# Tuning a minibinder against a Jiangella alkaliphila protein

The target is a carbohydrate binding domain-containing protein from Jiangella alkaliphila.

Target sequence: MNPSFEDLTGGWPAPWTLDPLPKTQTAGPSTAQAHTGTRSLRVENASGTAVGVRTPRLPAVPGSQYTATSWVYTESGEPATMFLEFFNASGTRIGYEFVAPAANSTWEDASVSALAPAGAATLDVLIYGAVAAEGVSFHDDVVLTRSVPSEVELHVLSEPRGHTTPPGAPELSAAWIDGVVNA

Starting binder sequence: MRFGGLTAREAVEELYREAARGLRERPGTPEGARAVRRFIGLVSYLLDEDDLPEEEKREFARLFERIRREARR

Structure prediction before any mutation:
């Protein structure tokens, strides 16, 4: 929900959450850059403290492939990274995958894919400003999609899902999360 | 915990090698900078994780600081 950061509640793009606490000025909504609309998420890695902005925990289906994409604009230095995080039913993180976007002063697509591990119950998307990777980046239009595993026909399985979806898996254009936008 | 089928240690070691190579062989290039960014991002994330053994956290912190020092040169 709120993948383009346009909807603010108390000046913050809920339901995204900010870590660490208390909130800092190192991540927040901005009108200085936007891929679509008027606003994006600005992340500044200058504090010597890591900062994370996360979606809510969303249902995960073990064995399904999840792909998160976003548009990233790097104003200076190093952009924040994007993670897929998977949790078991007890809320323990049991898997993750990430992408380090290119650091260019142009909007570019960043993508990360992962299979939900056995035992996964939930996942989130995390935009993460790492300590000592100083920079200012803007993140917009986050899309999370789920692909179901193909049938076990071997020749069908020879084509990875990728960023096109010719065999078997729906791609959820503009989808926020599989269970919220297009189940 | 796993990253692309690797343990945290295996992932950190792989990305450390890539970052060290990037700093040594491709200083100041986009490719070298990306390698460093991948390492820094992963290790910063893992050091925030509560369920890694403290010995591993200390080891990863040492590698993290080594790359940071080398990147400032």
């Amino acid at each position: 929900m709120n993948p383009s950061f346009e909807d603010l509640t108390g000046g913050w793009p809920a339901p995204w959450t900010l870590d660490p606490l208390p909130k800092t000025q190192t991540a927040g909504p901005s009108t200085a850059q936007a891929h679509t609309g008027t606003r994006s998420l600005r992340v500044e890695n200058a504090s010597g403290t890591a900062v994370g902005v996360r979606t809510p925990r969303l249902p995960a289906v073990p064995g399904s492939q999840y792909t998160a994409t976003s548009w990233v604009y790097t104003e200076s230095g190093e952009p924040a990274t994007m993670f897929l995080e998977f949790f078991n039913a007890s809320g323990t993180r049991i898997g993750y995958e990430f992408v380090a976007p290119a650091a260019n002063s142009t909007w570019e697509d960043a993508s990360v894919s992962a299979l939900a591990p056995a035992g996964a119950a939930t996942l989130d998307v995390l935009i993460y400003g790492a300590v000592a990777a100083e920079g200012v980046s803007f993140h917009d239009d986050v899309v999370l999609t789920r692909s179901v595993p193909s049938e076990v026909e071997l020749h069908v399985l020879s084509e990875p899902r990728g960023h096109t979806t010719p065999p078997g898996a729906p791609e959820l254009s503009a989808a926020w999360i599989d269970g919220v936008v297009n189940a | 915990m796993r990253f692309g089928g690797l343990t945290a240690r295996e992932a950190v070691e792989e990305l450390y090698r890539e970052a060290a190579r990037g700093l040594r062989e491709r200083p100041g290039t986009p490719e070298g900078a990306r390698a460093v960014r991948r390492f820094i991002g992963l290790v910063s994330y893992l050091l925030d994780e509560d369920d890694l053994p403290e010995e591993e956290k200390r080891e990863f912190a040492r590698l993290f600081e080594r790359i940071r020092r080398e990147a400032r040169r």

Each variant's structure and change in binding are computed predictions, not measurements.

1. Does S44D, in the binder's second helix, loosen its hold on the target? Yes, the predicted hold is weaker, so the starting design remains the current lead. Serine hydrogen-bonds to target Y128 and rests against that residue and A130. With aspartate, the binder has no reliably predicted placement, which suggests that a larger, charged group fits poorly in this close spot.

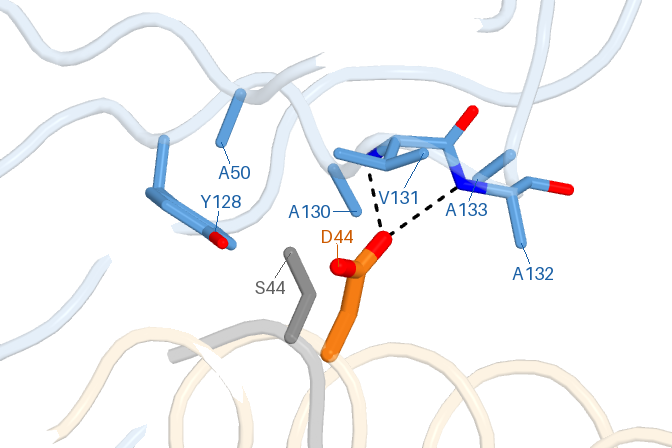
S44D beside target Y128, A130 and V131, with the old side chain in gray, the new one in orange and target residues in blue. In every panel, a dashed line is a polar contact in that particular model; some don't hold up in repeat predictions, and the text doesn't count them.

2. Would F3M, in the binder's opening loop, be a step backward? No, it is predicted to be a large step forward, and the variant becomes the current lead. Methionine lies against target Y96, E97 and F98, just as phenylalanine does. The gains come next door, where binder M1 now touches target I94 and binder R2 forms a backbone hydrogen bond with it. The more flexible side chain may let the loop settle along the target's strand.

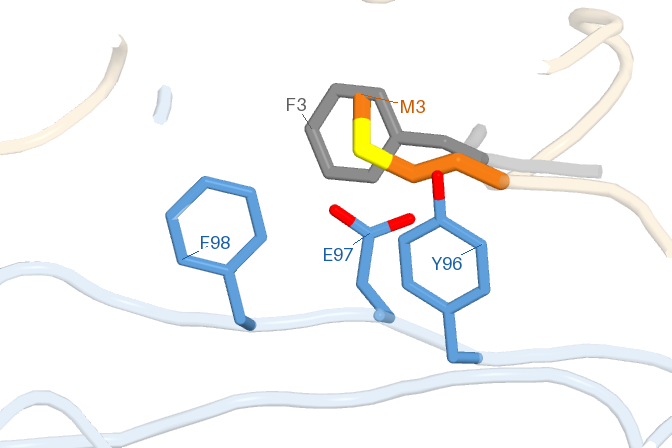
F3M with target Y96, E97 and F98.

3. Is the R37M variant, altered in the second helix, predicted to bind more strongly? No, it appears to bind more weakly than the current lead. Arginine forms a salt bridge with target E78, touches P79 and A100, and hydrogen-bonds to the backbone of P101. Methionine only leans on E78. Binder G4 gains a backbone hydrogen bond with target Y96, but that apparently cannot make up for arginine's charge and reach.

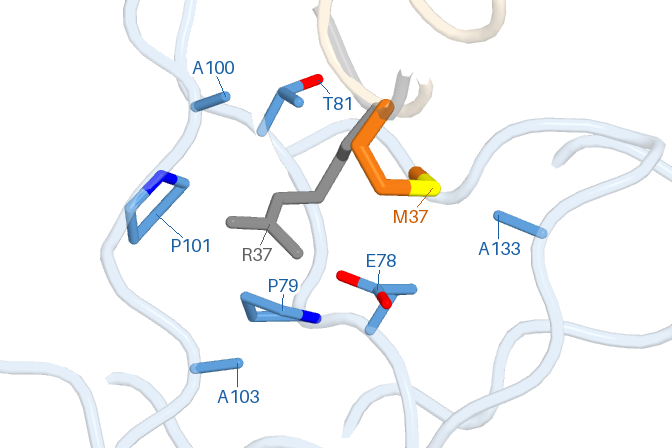
R37M near target E78, P79, A100 and P101.

4. Following R37Q, how does the binder compare with the current lead? It is predicted to bind worse. Glutamine touches target E78 and A100, but reproduces neither the salt bridge nor the bond to the P101 backbone. Since a greasy replacement and a neutral polar one both fall short, these target loops seem to prefer a long, positively charged partner.

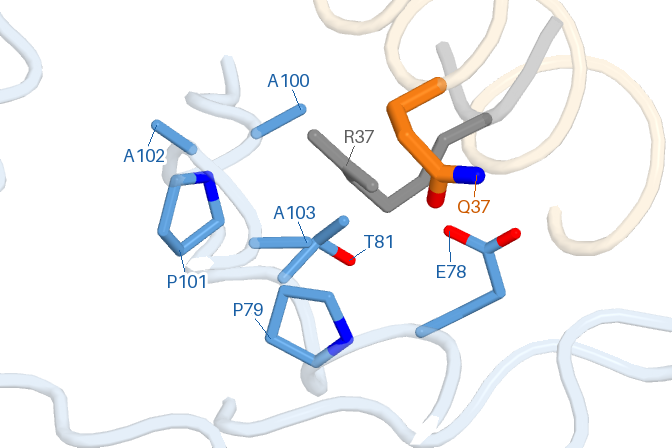
R37Q near target E78, P79, A100 and P101.

5. Would Y45P, in the second helix, hurt how the binder sticks to the target? Yes, it is predicted to hurt badly. Tyrosine lies across target F83, E85, R93, Y96, L126 and Y128, hydrogen-bonding to E85 and R93, with a backbone hydrogen bond to Y128 as well. The proline variant cannot be placed on the target with confidence. Proline removes the aromatic ring and tends to disrupt helices, and either effect could contribute.

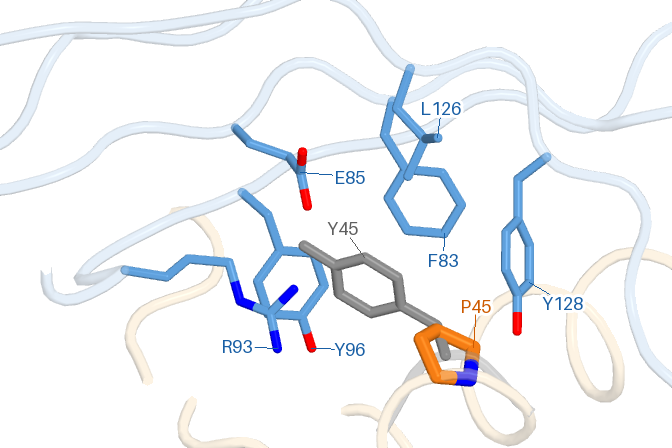
Y45P laid onto the earlier design's pose, among target F83, E85, R93, Y96, L126 and Y128.

6. Is R2A, in the opening loop, better, worse or the same for binding? Worse than the current lead, by prediction. Binder R2 pairs its backbone with those of target I94 and Y96, whereas alanine merely touches Y96. Binder M1 also loses contact with target R93 and Y96. Although the lost hydrogen bonds belong to the backbone, the side chain may help keep the loop in a shape that can form them.

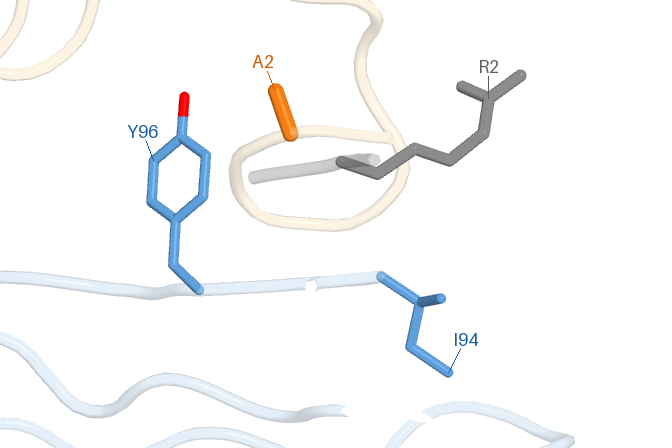
R2A with target I94 and Y96.

7. Does D48P, at the end of the second helix, reduce the binder's hold? Yes, the predicted hold is greatly reduced. Aspartate only grazes target A50 and Y128, and proline makes no lasting contact. The losses spread along the helix, as binder R37, R38 and S44 stop packing against target P79, A100 and Y128, respectively. Proline cannot donate a backbone hydrogen bond, so it may distort the helix and shift how it sits.

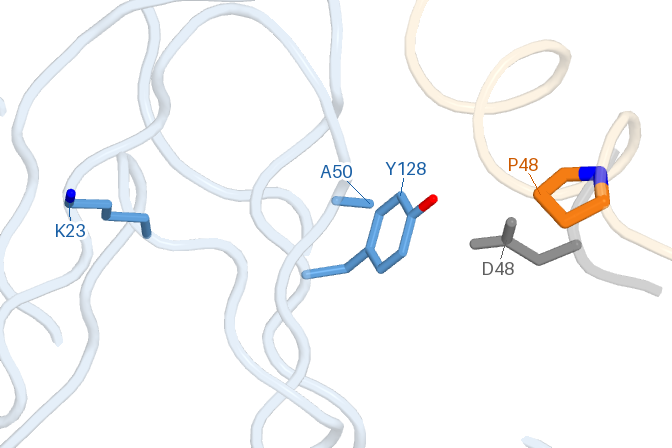
D48P with target K23, A50 and Y128.

8. Would R2L set this binder back? Yes, predicted binding worsens sharply. Leucine just brushes target G95 and Y96, and the backbone pairing with I94 and Y96 disappears. Binder M1 also comes away from target R93, I94 and Y96. Small and large nonpolar replacements both unsettle the loop, so bulk alone is probably not what arginine supplies.

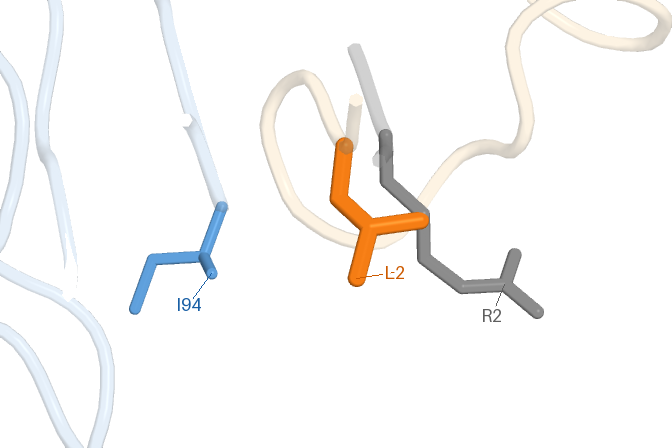
R2L beside target I94.

9. Is the Y45D variant expected to bind the target more strongly? No, it is predicted to bind far more weakly, and no dependable bound arrangement emerges. Aspartate is too short to cover the surface that tyrosine spans between target F83, Y96 and Y128. It would also bring a negative charge toward target E85, tyrosine's hydrogen-bond partner, which may add repulsion to the lost packing.

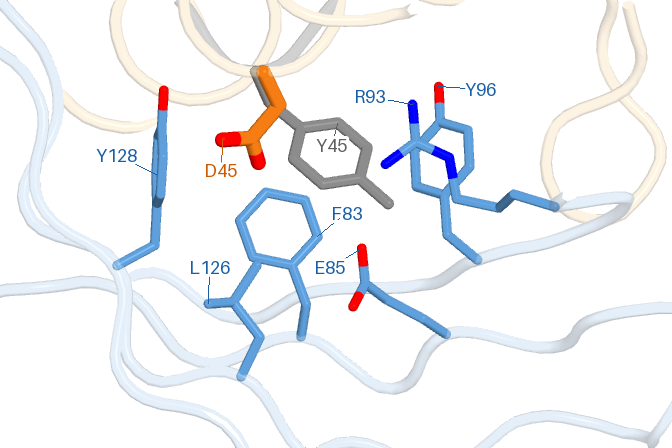
Y45D laid onto the earlier design's pose, with target F83, E85, R93, Y96 and Y128.

10. With L46A in the second helix, how does the binder compare with the current lead? Its modelled binding is worse. Leucine rests against target Y96, while alanine has no consistent contact with the target. Binder M1 and R2 also lose their links to target I94, and binder S44 loses a hydrogen bond to target Y128. Leucine's nonpolar bulk against the aromatic ring plausibly steadies both loop and helix.

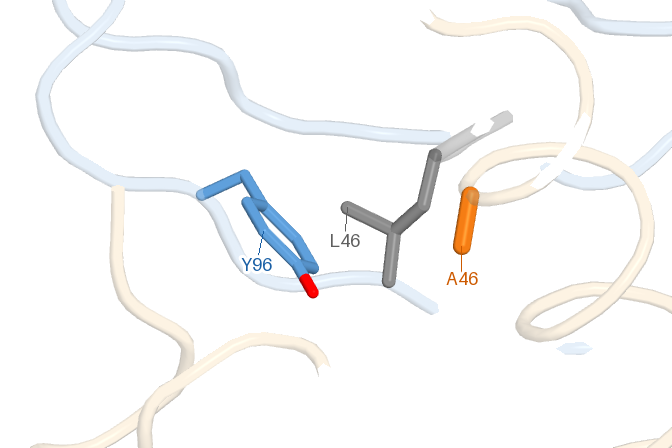
L46A beside target Y96.

11. Would Y45A harm the binder's grip on the target? Yes, the predicted harm is large, and the binder's position becomes uncertain. Alanine suits a helix and carries no charge, so neither backbone strain nor repulsion is a likely cause. The simplest explanation for all the substitutions at this position is the loss of tyrosine itself, with its broad packing and its hydrogen bonds to target E85 and R93.

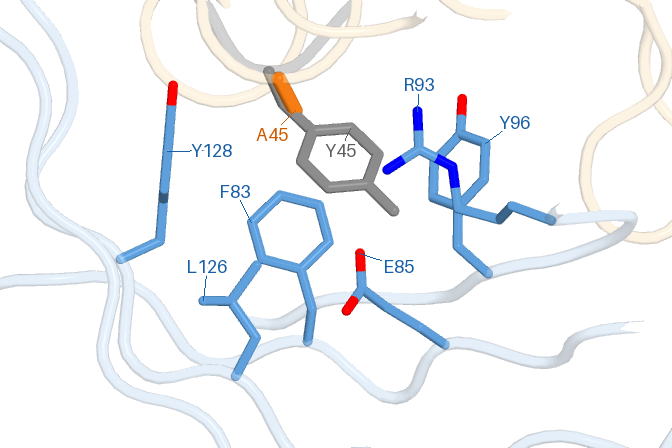
Y45A laid onto the earlier design's pose, with target F83, E85, R93, Y96 and Y128.

12. Is E49D, in the loop after the second helix, better, worse or the same for binding? Better, by prediction, and it joins F3M in the current lead. Both glutamate and aspartate form a salt bridge with target R93. The shorter side chain may hold the same charge with less floppiness, but the contacts themselves do not explain the gain.

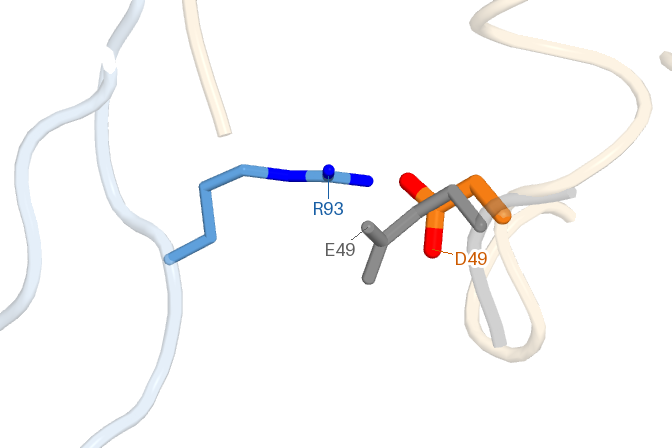
E49D beside target R93.

13. Does G41A, in the middle of the second helix, weaken the binder's hold? No, the predicted hold becomes firmer, and the substitution is added to the current lead. Glycine only skims target F83, Y128 and A130, whereas alanine nestles against T81 and F98. Target Y96 picks up a backbone hydrogen bond with binder G4 and contact with binder L46, although binder R38 leaves target A100 and binder D48 loses a hydrogen bond to target Y128. The added methyl group probably fills a small gap, and may also stabilize the helix.

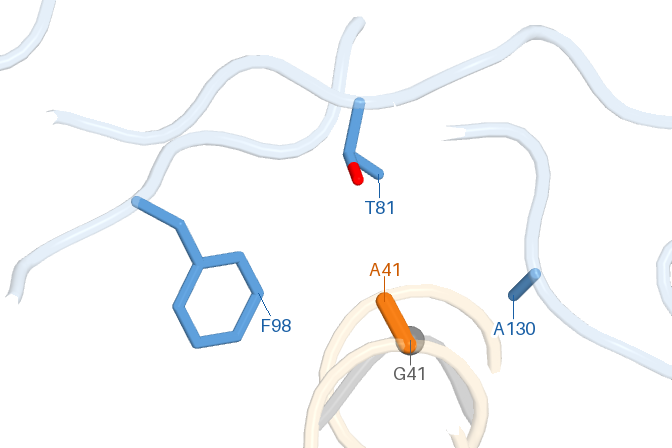
G41A with target T81, F98 and A130.

14. Would F64W, in the third helix, be a step backward? No, the prediction is closer to standing still, and the current lead keeps phenylalanine. Either ring sits against target V131 and A132. Elsewhere, binder M3 and R34 gain contact with target E97 and P101, respectively, while binder L46 loses contact with target Y96. The small nonpolar residues of this target loop seem to offer a larger ring nothing extra.

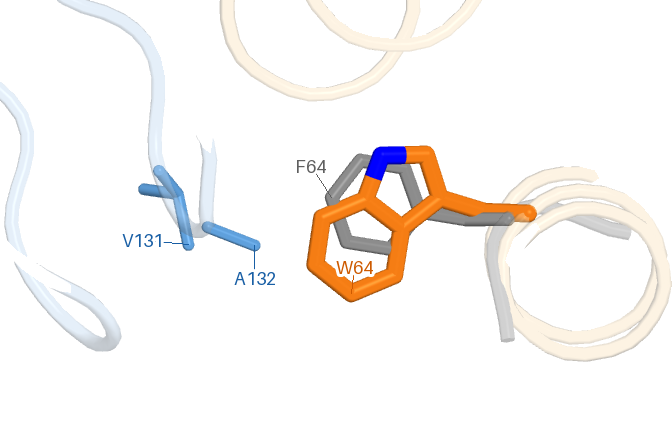
F64W with target V131 and A132.

15. Is the R34Y variant, changed early in the second helix, predicted to bind more strongly? No, it appears comparable, and it is not carried forward. Arginine touches target A100 and hydrogen-bonds to its backbone. Tyrosine gives up that bond but lies against both A100 and P101, so the added packing may roughly offset the lost polar contact.

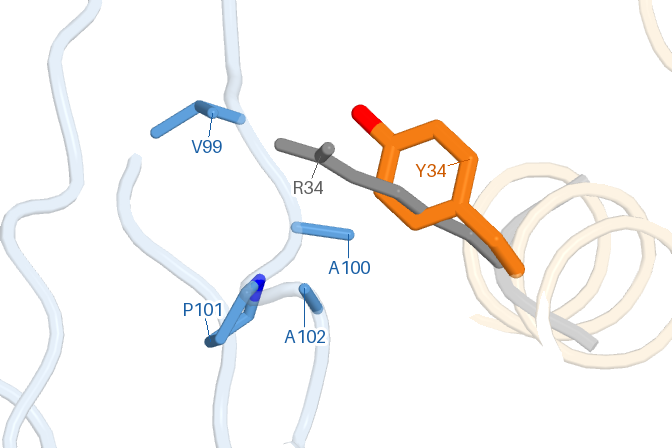
R34Y with target V99, A100, P101 and A102.

16. After I40V, in the second helix, how does the binder measure up against the current lead? It is expected to bind comparably, so isoleucine stays. Both side chains make only glancing contact with target A130, V131 and A133. Valine keeps the branched, nonpolar character, and the carbon it lacks apparently does little at the interface.

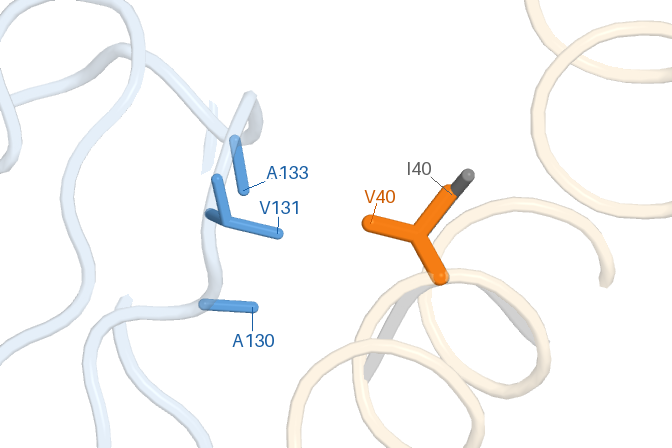
I40V near target A130, V131 and A133.

17. Would R38V, also in the second helix, hurt how the binder sticks? Yes, it is predicted to hurt, and the current lead is unchanged. Valine touches target F98 as arginine does, but binder G4 loses its backbone hydrogen bond with target Y96. That loss may contribute, as may valine's poorer fit in a helix, though the contact at position 38 does not itself explain the drop.

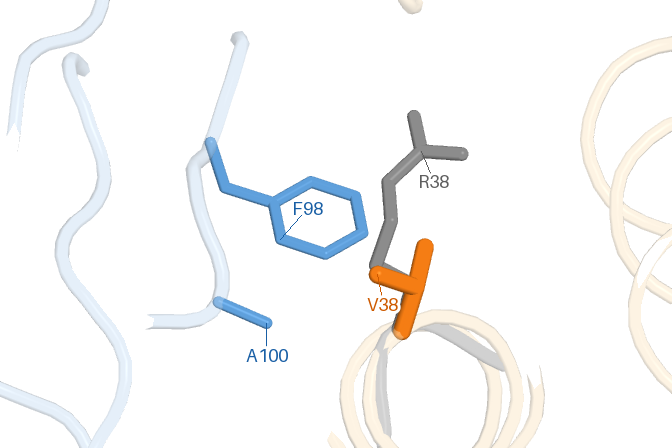
R38V with target F98 and A100.

The best design overall carries F3M, E49D and G41A. It is predicted to bind far better than the starting design, and its interface is modelled with confidence.

Final binder sequence: MRMGGLTAREAVEELYREAARGLRERPGTPEGARAVRRFIALVSYLLDDDDLPEEEKREFARLFERIRREARR

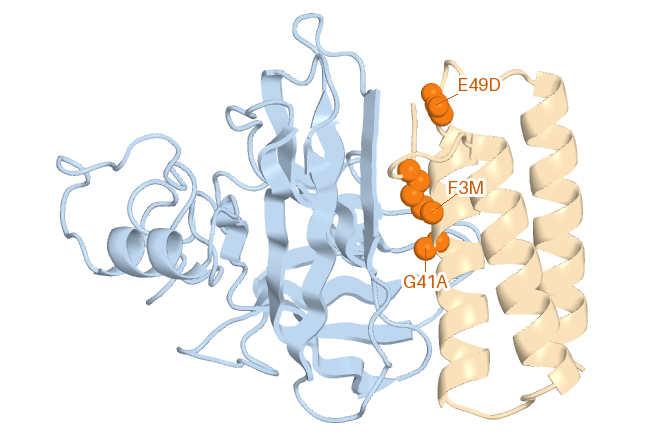
The whole final complex, with the target in pale blue, the binder in pale orange and the side chains that differ from the start as orange spheres.

The predictions favor a binder that lays a helix across the target's aromatic strand surface and runs a loop alongside target I94 and Y96. On the helix, they favor tyrosine at 45, whose ring covers the patch around target F83, Y96 and Y128 while its hydroxyl can bond to E85 and R93. They also favor arginine at 37 for target E78 and the P101 backbone, a small neutral serine at 44 beside target Y128, alanine at 41 against target T81 and F98, and leucine at 46 against target Y96.

In the binder's opening loop, arginine at 2 and a flexible methionine at 3 go with the preferred backbone pairing. Aspartate is favored over glutamate at 49, although its salt bridge to target R93 is not among the final design's steady contacts. Binder positions 34, 40 and 64 tolerate the substitutions tried, with no predicted gain.

The predictions argue against removing the binder's tyrosine at 45 or its positive charge at 37, putting proline in the contact helix, and placing aspartate at 44. They also disfavor alanine at 46, alanine or leucine at 2, and valine at 38. The favored changes are chemically modest ones that keep the main anchors in place and appear to refine the fit around them.